The target is a cyclic nucleotide-binding domain-containing protein from Bacteriovoracales.

Target sequence: MVTSIEEQIIDKLLRRGERITYSATSNLFYEGQIPVVAYLILSGNVHLTKNKKIKSTIGPGSLIGVKELMKNDAVEFSAVIMPETEVCFLSRSDIFDIMEERSDLSEHINQLLTA

Starting nanobody, numbered sequentially rather than by an antibody convention: QVQLVESGGGLVQPGGSLRLSCAASGSISSDNNYGWYRQAPGKQRELVAHILPDGTELYADSVKGRFTISRDNAKNTVYLQMNSLKPEDTAVYYCNENEPVPAGKRPRRGSGYSSWGQGTQVTVSS

Predicted starting complex, target first:
């Protein structure tokens, strides 16, 4: 569900996705949901929760939901975004475009999908 | 939207306890998040605790195991029980209500509503 991304690769993702800041606590995913988008955390925090308990806290440089988005799989955890957290919002088509480029980023994404 | 008023702050010795209350002037919504934040002098406001619509409780690491958030819908009140207080807990504590953005949707101006109370001072000193 979660992958850490190097800074150099973050800039490439930002050229594809949309930069969004959340001002309110929200669920990015509900556990068991098949996601419709993926998120790269740029600043702030996201909590992964299961059975109403926090399992981990993830911060900047984390890419969440890409594997599940592209494979139409359910996410294992709810993801709760904290106020003042900025993300890069990535659609399925954004990820497909990245995979077609044959770049370091596309290689990384392909490795995620085959793991 | 509801107006939020905090109470229950004060001066307490290290190791002591306080219970903060956040009274809503209207009905508290089962669809919204309620939380507590704090701001110490010269520092940024930080999350202390949230309670989500499904009952999920989220705590900052610095307060985990010592503080408990709860809500009482019949009394339109959100509480923060603070035990084993430390000088580092000294701050103004703010109650917060926010309307979450639906999963998979973008936040927009006018969505993701957030309301704040005026704050209540908590001072922990010997």
């Amino acid at each position: 569900m979660v992958t850490s991304i190097e800074e150099q690769i973050i800039d490439k993702l930002l050229r594809r996705g949309e930069r969004i800041t959340y001002s309110a606590t929200s669920n990015l995913f509900y556990e068991g949901q098949i996601p419709v988008v993926a998120y790269l955390i740029l600043s702030g925090n996201v909590h992964l929760t299961k059975n109403k308990k926090i399992k981990s806290t993830i911060g900047p440089g984390s890419l969440i939901g890409v594997k599940e988005l592209m494979k139409n799989d359910a996410v294992e955890f709810s993801a709760v975004i904290m106020p003042e957290t900025e993300v890069c919002f990535l659609s399925r088509s954004d990820i497909f475009d990245i995979m077609e480029e044959r770049s370091d980023l596309s290689e990384h994404i392909n490795q995620l999908l085959t793991a | 939207q509801v107006q939020l008023v905090e109470s229950g702050g004060g001066l307490v010795q290290p190791g002591g306890s306080l219970r903060l209350s956040c009274a809503a002037s209207g009905s508290i919504s089962s669809d919204n998040n309620y939380g507590w934040y704090r701001q110490a002098p010269g520092k940024q406001r930080e999350l202390v605790a949230h309670i989500l619509p499904d009952g999920t409780e989220l705590y900052a690491d610095s307060v985990k195991g010592r503080f408990t958030i709860s809500r009482d819908n019949a009394k339109n009140t959100v509480y923060l029980q603070m035990n084993s207080l430390k000088p580092e807990d000294t701050a103004v504590y703010y109650c917060n209500e926010n309307e979450p953005v639906p999963a998979g949707k973008r936040p927009r101006r006018g969505s993701g509503y957030s309301s704040w109370g005026q704050g209540t001072q908590v001072t922990v000193s010997s």

Nothing here was measured in a lab: every structure and every outcome is a computed prediction.

## Round 1: position 100

With the starting nanobody as the reference, what is your call on P100N: keep, cut or indifferent? Cut; predicted binding worsens.

In the reference, this CDR3 proline rests against target S26, while the asparagine variant has no reliably placed complex. Proline restricts the backbone, so replacing it may loosen a loop shape that suits the target.

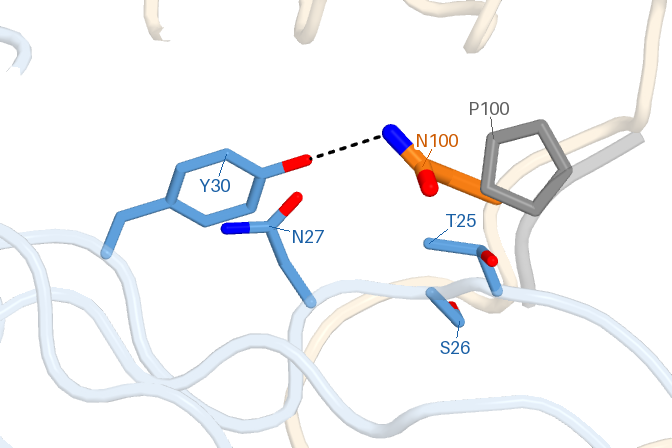
P100N near target T25, S26, N27 and Y30, with the old side chain gray, the new one orange and target residues blue. The close-ups each come from a single predicted structure, whose polar contacts are dashed; the text follows the consensus of the predictions, so the two can differ.

## Round 2: CDR2 and CDR3

Does the variant with L52Y, A103K, G104P and K105L retain, exceed or fall short of the reference's predicted binding? It falls far short.

Binder L52 lies against target V80 and A103 against target Y30, while G104 and K105 only graze the surface. The variant finds no dependable pose. Larger side chains might crowd the two contacts, and proline might distort the loop, but the four effects cannot be separated.

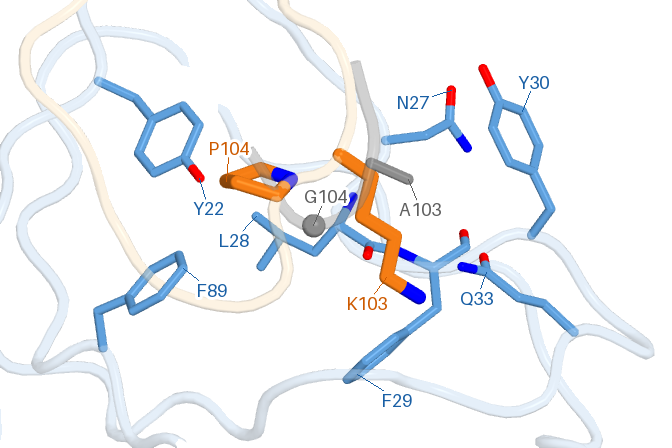
A103K and G104P, laid onto the earlier pose, near target Y22, L28, Y30 and F89.

## Round 3: position 103

Is the A103P variant predicted to be the better binder? Yes, and it becomes the reference.

Alanine touches target Y30 alone. Proline keeps that contact and adds target L28, and the backbone of neighboring binder G104 gains a hydrogen bond to target Y39. The compact, nonpolar ring suits leucine and tyrosine partners, and probably also steadies this turn of CDR3.

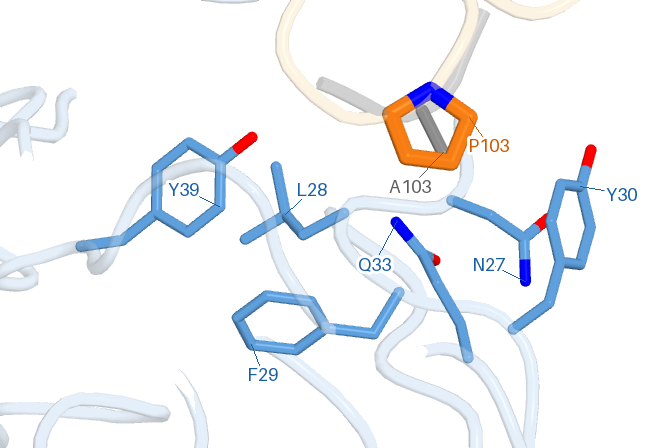
A103P near target L28, F29, Y30 and Y39.

## Round 4: along CDR3

Would you keep, cut or be indifferent to P100S, G104I, R106K and P107W together? Cut; predicted binding worsens greatly.

All four original residues engage the target: P100 meets its S26, G104 bonds to its Y39, R106 forms a salt bridge with its E18 and lies along its I20 and F89, and P107 contacts its I20 and Y22. No convincing complex remains. Replacing two prolines and a glycine plausibly reshapes the loop, though no single substitution can be blamed.

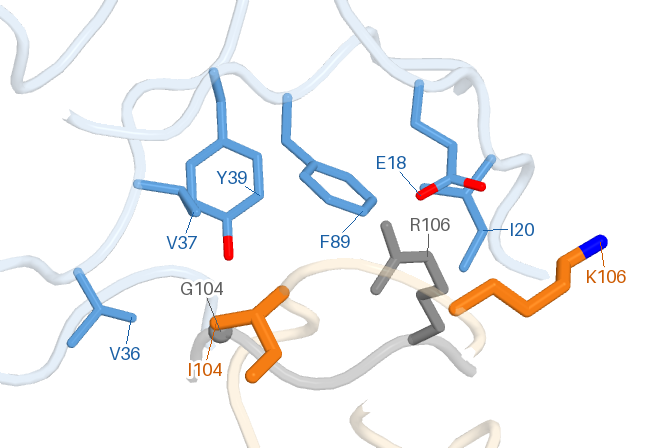
G104I and R106K near target E18, I20, Y39 and F89.

## Round 5: position 54

Does D54Q retain, exceed or fall short of the reference's computed binding? It falls short.

This CDR2 aspartate only brushes target K52, whereas the glutamine variant makes a backbone hydrogen bond to it. The contacts therefore do not explain the loss. Giving up a negative charge near a lysine is one possible cost.

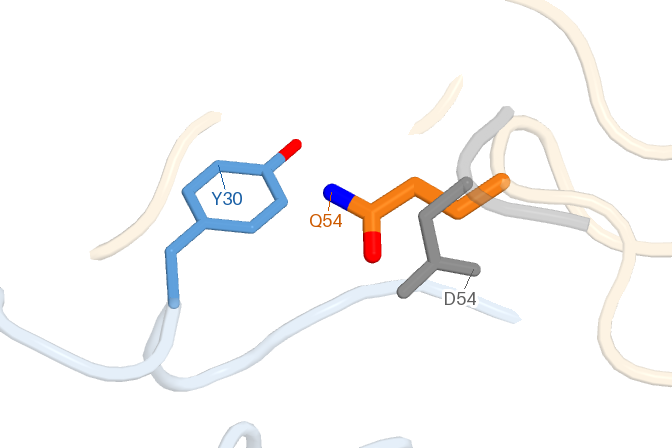
D54Q with target Y30.

## Round 6: position 105

Is the K105G variant predicted to bind better? No, it is predicted to be far worse.

Binder K105 has only glancing contact with target Y22 and F89, yet the glycine variant cannot be placed with confidence. So little contact hardly accounts for that. The residue may instead support the shape of CDR3, which a second consecutive glycine would make more flexible.

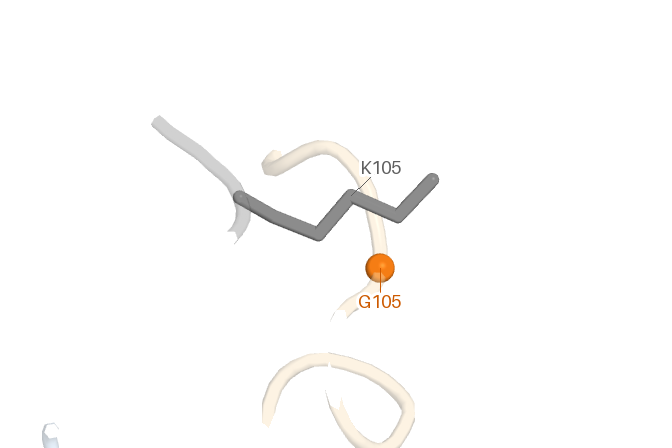
K105G, laid onto the earlier pose, with no target residue close enough to draw.

## Round 7: CDR2 and CDR3

What is your call on P53N, L58I, V101P and P102R: keep, cut or indifferent? Keep; predicted binding improves greatly, and this variant becomes the reference.

Binder P53 has no lasting contact, but N53 lies against target Y30 and hydrogen bonds to it, as an amide can with tyrosine. I58 keeps the leucine's contacts with target I54 and M82 and adds target H47. P101 gives up the valine's contact with target Y22 and its backbone bond to target S26, while R102 has no steady partner.

The pose also shifts. Binder N33 trades its bond to the backbone of target T25 for bonds to target S26 and N27, and binder H50 loses a bond to T25 but has one to its backbone. Framework Y37 gains contact with target A24 as binder N98 loses it. The improvement belongs to the four substitutions as a set.

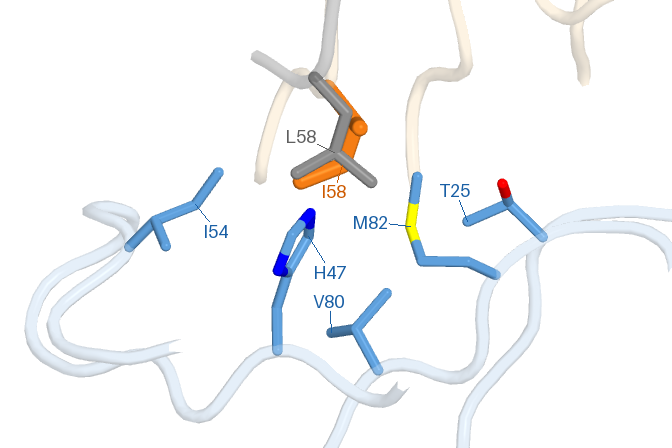
L58I near target H47, I54, V80 and M82.

## Round 8: position 58

Does I58S retain, exceed or fall short of the new reference's predicted binding? It falls far short.

Binder I58 covers a largely nonpolar patch formed by target H47, I54 and M82. Serine makes no steady contact, the pose moves, and binder H50 loses its bond to the backbone of target T25. Hydrophobic packing here seems to help seat the surrounding interface.

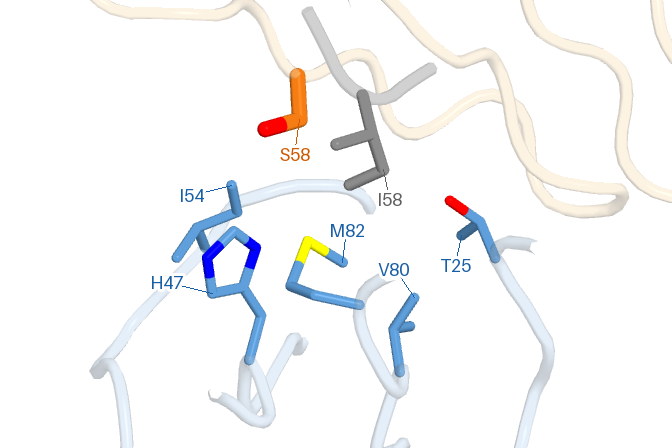
I58S near target T25, H47, I54 and M82.

## Round 9: position 58

Is the I58Q variant predicted to be the better binder? No, it is predicted to be much worse.

The isoleucine's fit against target H47, I54 and M82 gives way to an uncertain pose. Glutamine has the reach that serine lacks but ends in a polar amide, which suggests that the patch needs nonpolar character as well as size.

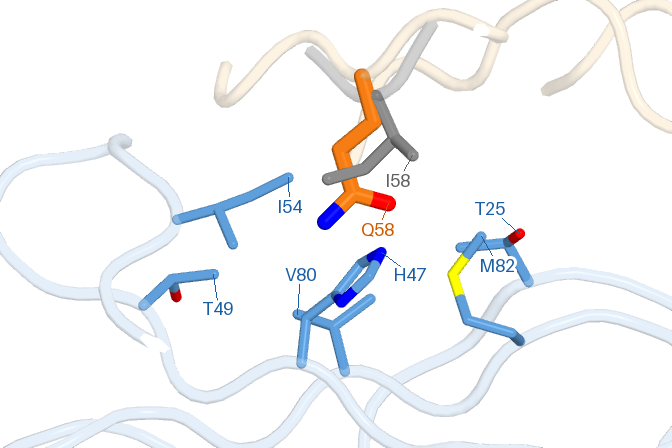
I58Q, laid onto the earlier pose, near target H47, I54 and M82.

## Round 10: CDR2 and CDR3

Keep, cut or indifferent on H50L, I58N, P103Y and S111M? Cut; predicted binding drops sharply.

No reliable complex forms. Leucine cannot reproduce the hydrogen bond from binder H50 to the backbone of target T25, and tyrosine replaces the compact proline against target Y30. Binder S111 only skims target I20 and Y22. Another polar residue at binder position 58 could be enough to explain the loss, but it is not tested alone.

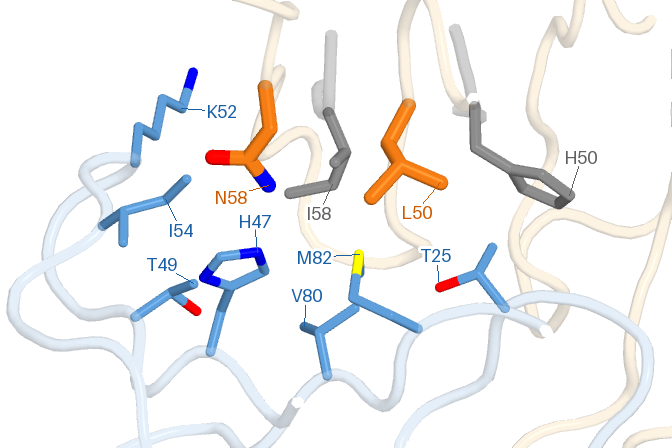
I58N and H50L near target T25, H47, I54 and M82.

## Round 11: CDR2 and CDR3

Does the variant with D54P, R106K, P107E and G112K retain, exceed or fall short of the reference's modelled binding? It falls well short.

K106 stays positive but loses the arginine's salt bridge to target E18. Binder P107 nestles among target I20, V37, Y39 and F89, whereas the charged E107 keeps only F89. Binder positions 54 and 112 make little contact before or after. Binder L52 gains contact with target T25, but N53 loses its bond to target Y30 and P103 its packing there. These losses probably act together.

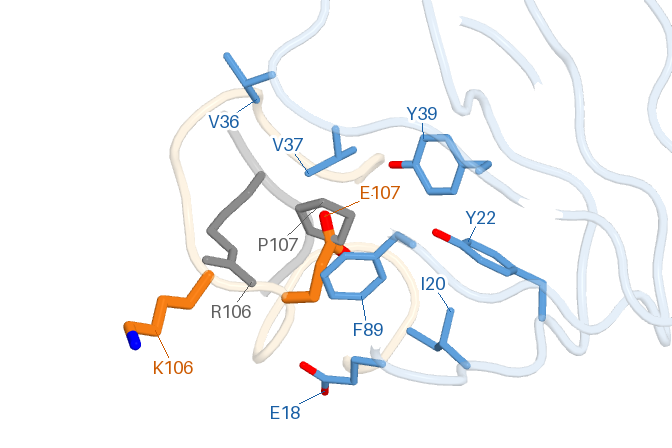
P107E and R106K near target E18, I20, V37, Y39 and F89.

## Round 12: all three CDRs

Is the variant with N33L, T56L, N98V and P100Y predicted to bind better? No, it is predicted to be far worse.

The nonpolar L33 and V98 cannot make the asparagines' hydrogen bonds to target T25, S26 and N27. L56 adds target T49 to its contact with target K52, and Y100 leaves target N27 to lie on Y22 and bond to S23.

In the shifted pose, binder P101 and P103 find new partners, but binder Y37 loses target P83, binder H50 loses its bond to target T25, and binder I58 loses target I54. The new contacts apparently do not replace the original network.

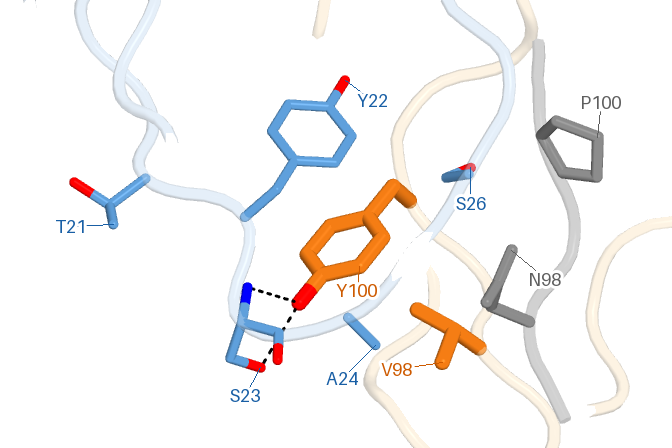
P100Y and N98V near target Y22, S23, A24 and S26, with the old binder laid onto the new pose.

## Round 13: position 112

What is your call on G112I: keep, cut or indifferent? Indifferent; predicted binding is about level, and the reference stays.

Binder G112 hovers by target I20 through S23, and isoleucine settles against target Y22. There seems to be room for a hydrophobic side chain, but the added contact brings no clear benefit.

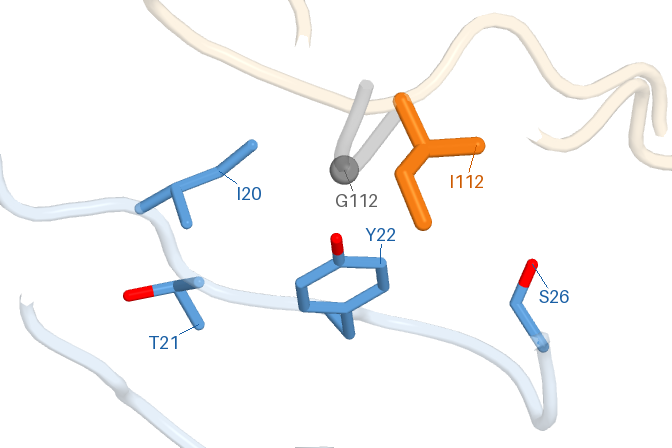
G112I near target I20, T21, Y22 and S26.

## Round 14: position 56

Does T56R retain, exceed or fall short of the reference's predicted binding? It falls far short.

Binder T56 sits against target K52, and the arginine variant has no trustworthy pose. Arginine brings both length and positive charge next to a lysine, but no contacts show whether either is responsible.

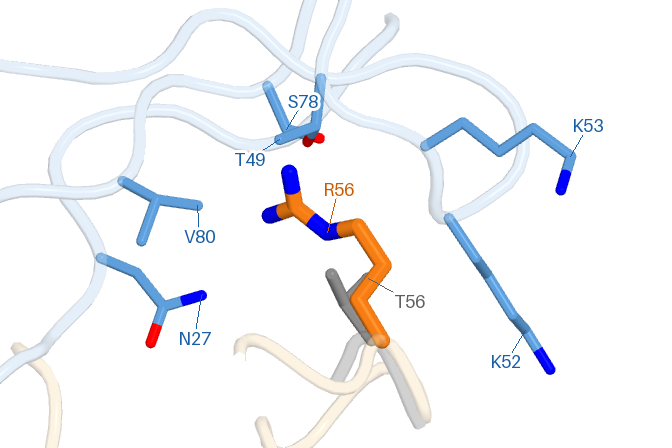
T56R, laid onto the earlier pose, near target T49, K52, K53 and S78.

## Round 15: CDR2 and CDR3

Is the variant with T56D, N96T, N98F and G104M predicted to be the better binder? No, it is predicted to be much worse.

Its placement is uncertain. Phenylalanine cannot make the hydrogen bonds from binder N98 to target S26 and the backbone of T25, a plausible cost. Binder N96 and G104 have only faint contacts to lose. Aspartate at binder position 56 could complement target K52, but any such effect is hidden within the group.

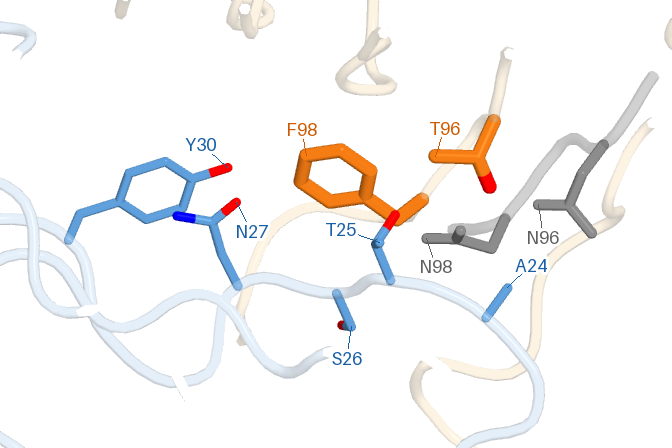
N98F and N96T near target A24, T25, S26 and N27.

## Round 16: position 107

Would you keep, cut or be indifferent to P107I? Cut; predicted binding worsens greatly.

Proline fits among target I20, V37, Y39 and F89, while isoleucine merely grazes I20. Both are nonpolar, so hydrophobicity alone seems insufficient. The proline's ring and the backbone bend it imposes probably make the fit.

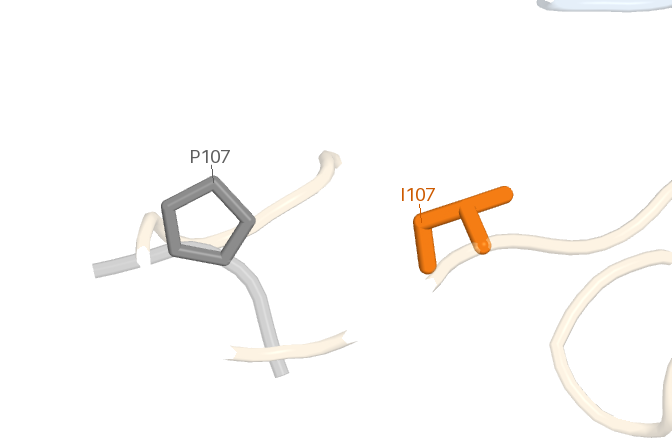
P107I, with the old binder laid onto the new pose and no target residue close enough to draw.

## Round 17: CDR2 and CDR3

Does the variant with H50L, T56S, N98E and P107L retain, exceed or fall short of the reference's computed binding? It falls far short.

No dependable pose emerges. The substitutions replace binder H50 and N98, which both bond to the backbone of target T25, shorten the side chain beside target K52, and remove binder P107. Losing that proline is costly by itself in round 16, but its share here is unknown.

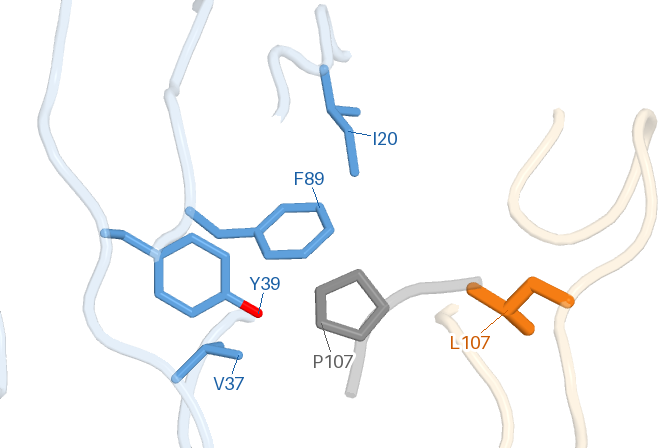
P107L, laid onto the earlier pose, near target I20, V37, Y39 and F89.

## Round 18: position 58

Is the I58R variant predicted to be the better binder? No, it is predicted to be far worse.

The isoleucine's packing against target H47, I54 and M82 is replaced by no credible arrangement. Like serine and glutamine, charged arginine seems poorly matched to this mostly hydrophobic surface.

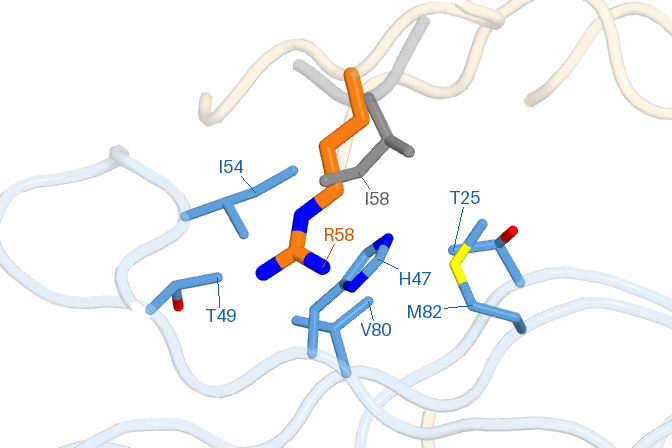
I58R, laid onto the earlier pose, near target H47, I54 and M82.

## What the target wants

The best design is the round 7 variant, carrying P53N, L58I, V101P, P102R and A103P. It is predicted to bind far better than the start, with a confidently modelled interface.

Final sequence: QVQLVESGGGLVQPGGSLRLSCAASGSISSDNNYGWYRQAPGKQRELVAHILNDGTEIYADSVKGRFTISRDNAKNTVYLQMNSLKPEDTAVYYCNENEPPRPGKRPRRGSGYSSWGQGTQVTVSS

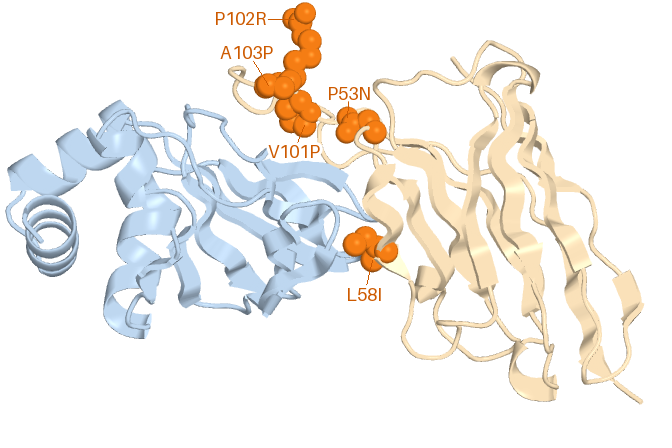
The final complex, with the target pale blue, the binder pale orange and side chains that differ from the start as orange spheres.

The predictions favor two snug nonpolar contacts: binder I58 against target H47, I54 and M82, and binder P107 among target I20, V37, Y39 and F89. Single substitutions support both, and also favor proline at binder position 103, beside target Y30. Binder L52 on target V80 and framework Y37, L47 and W116 around target A24 and P83 add further packing.

The modelled interface also uses hydrogen bonding side chains at binder N33, H50 and N98 for target T25 through N27, binder N53 for target Y30, and binder R106 for a salt bridge to target E18. These positions change only in groups, so their individual worth is less certain.

The predictions argue against polar or charged residues at binder position 58, arginine at 56, glutamine at 54 and replacing P107. In the earlier pose they also disfavor asparagine at 100 and glycine at 105. Extra contacts alone do not ensure a predicted gain, and preserving the shape of CDR3 appears to matter more.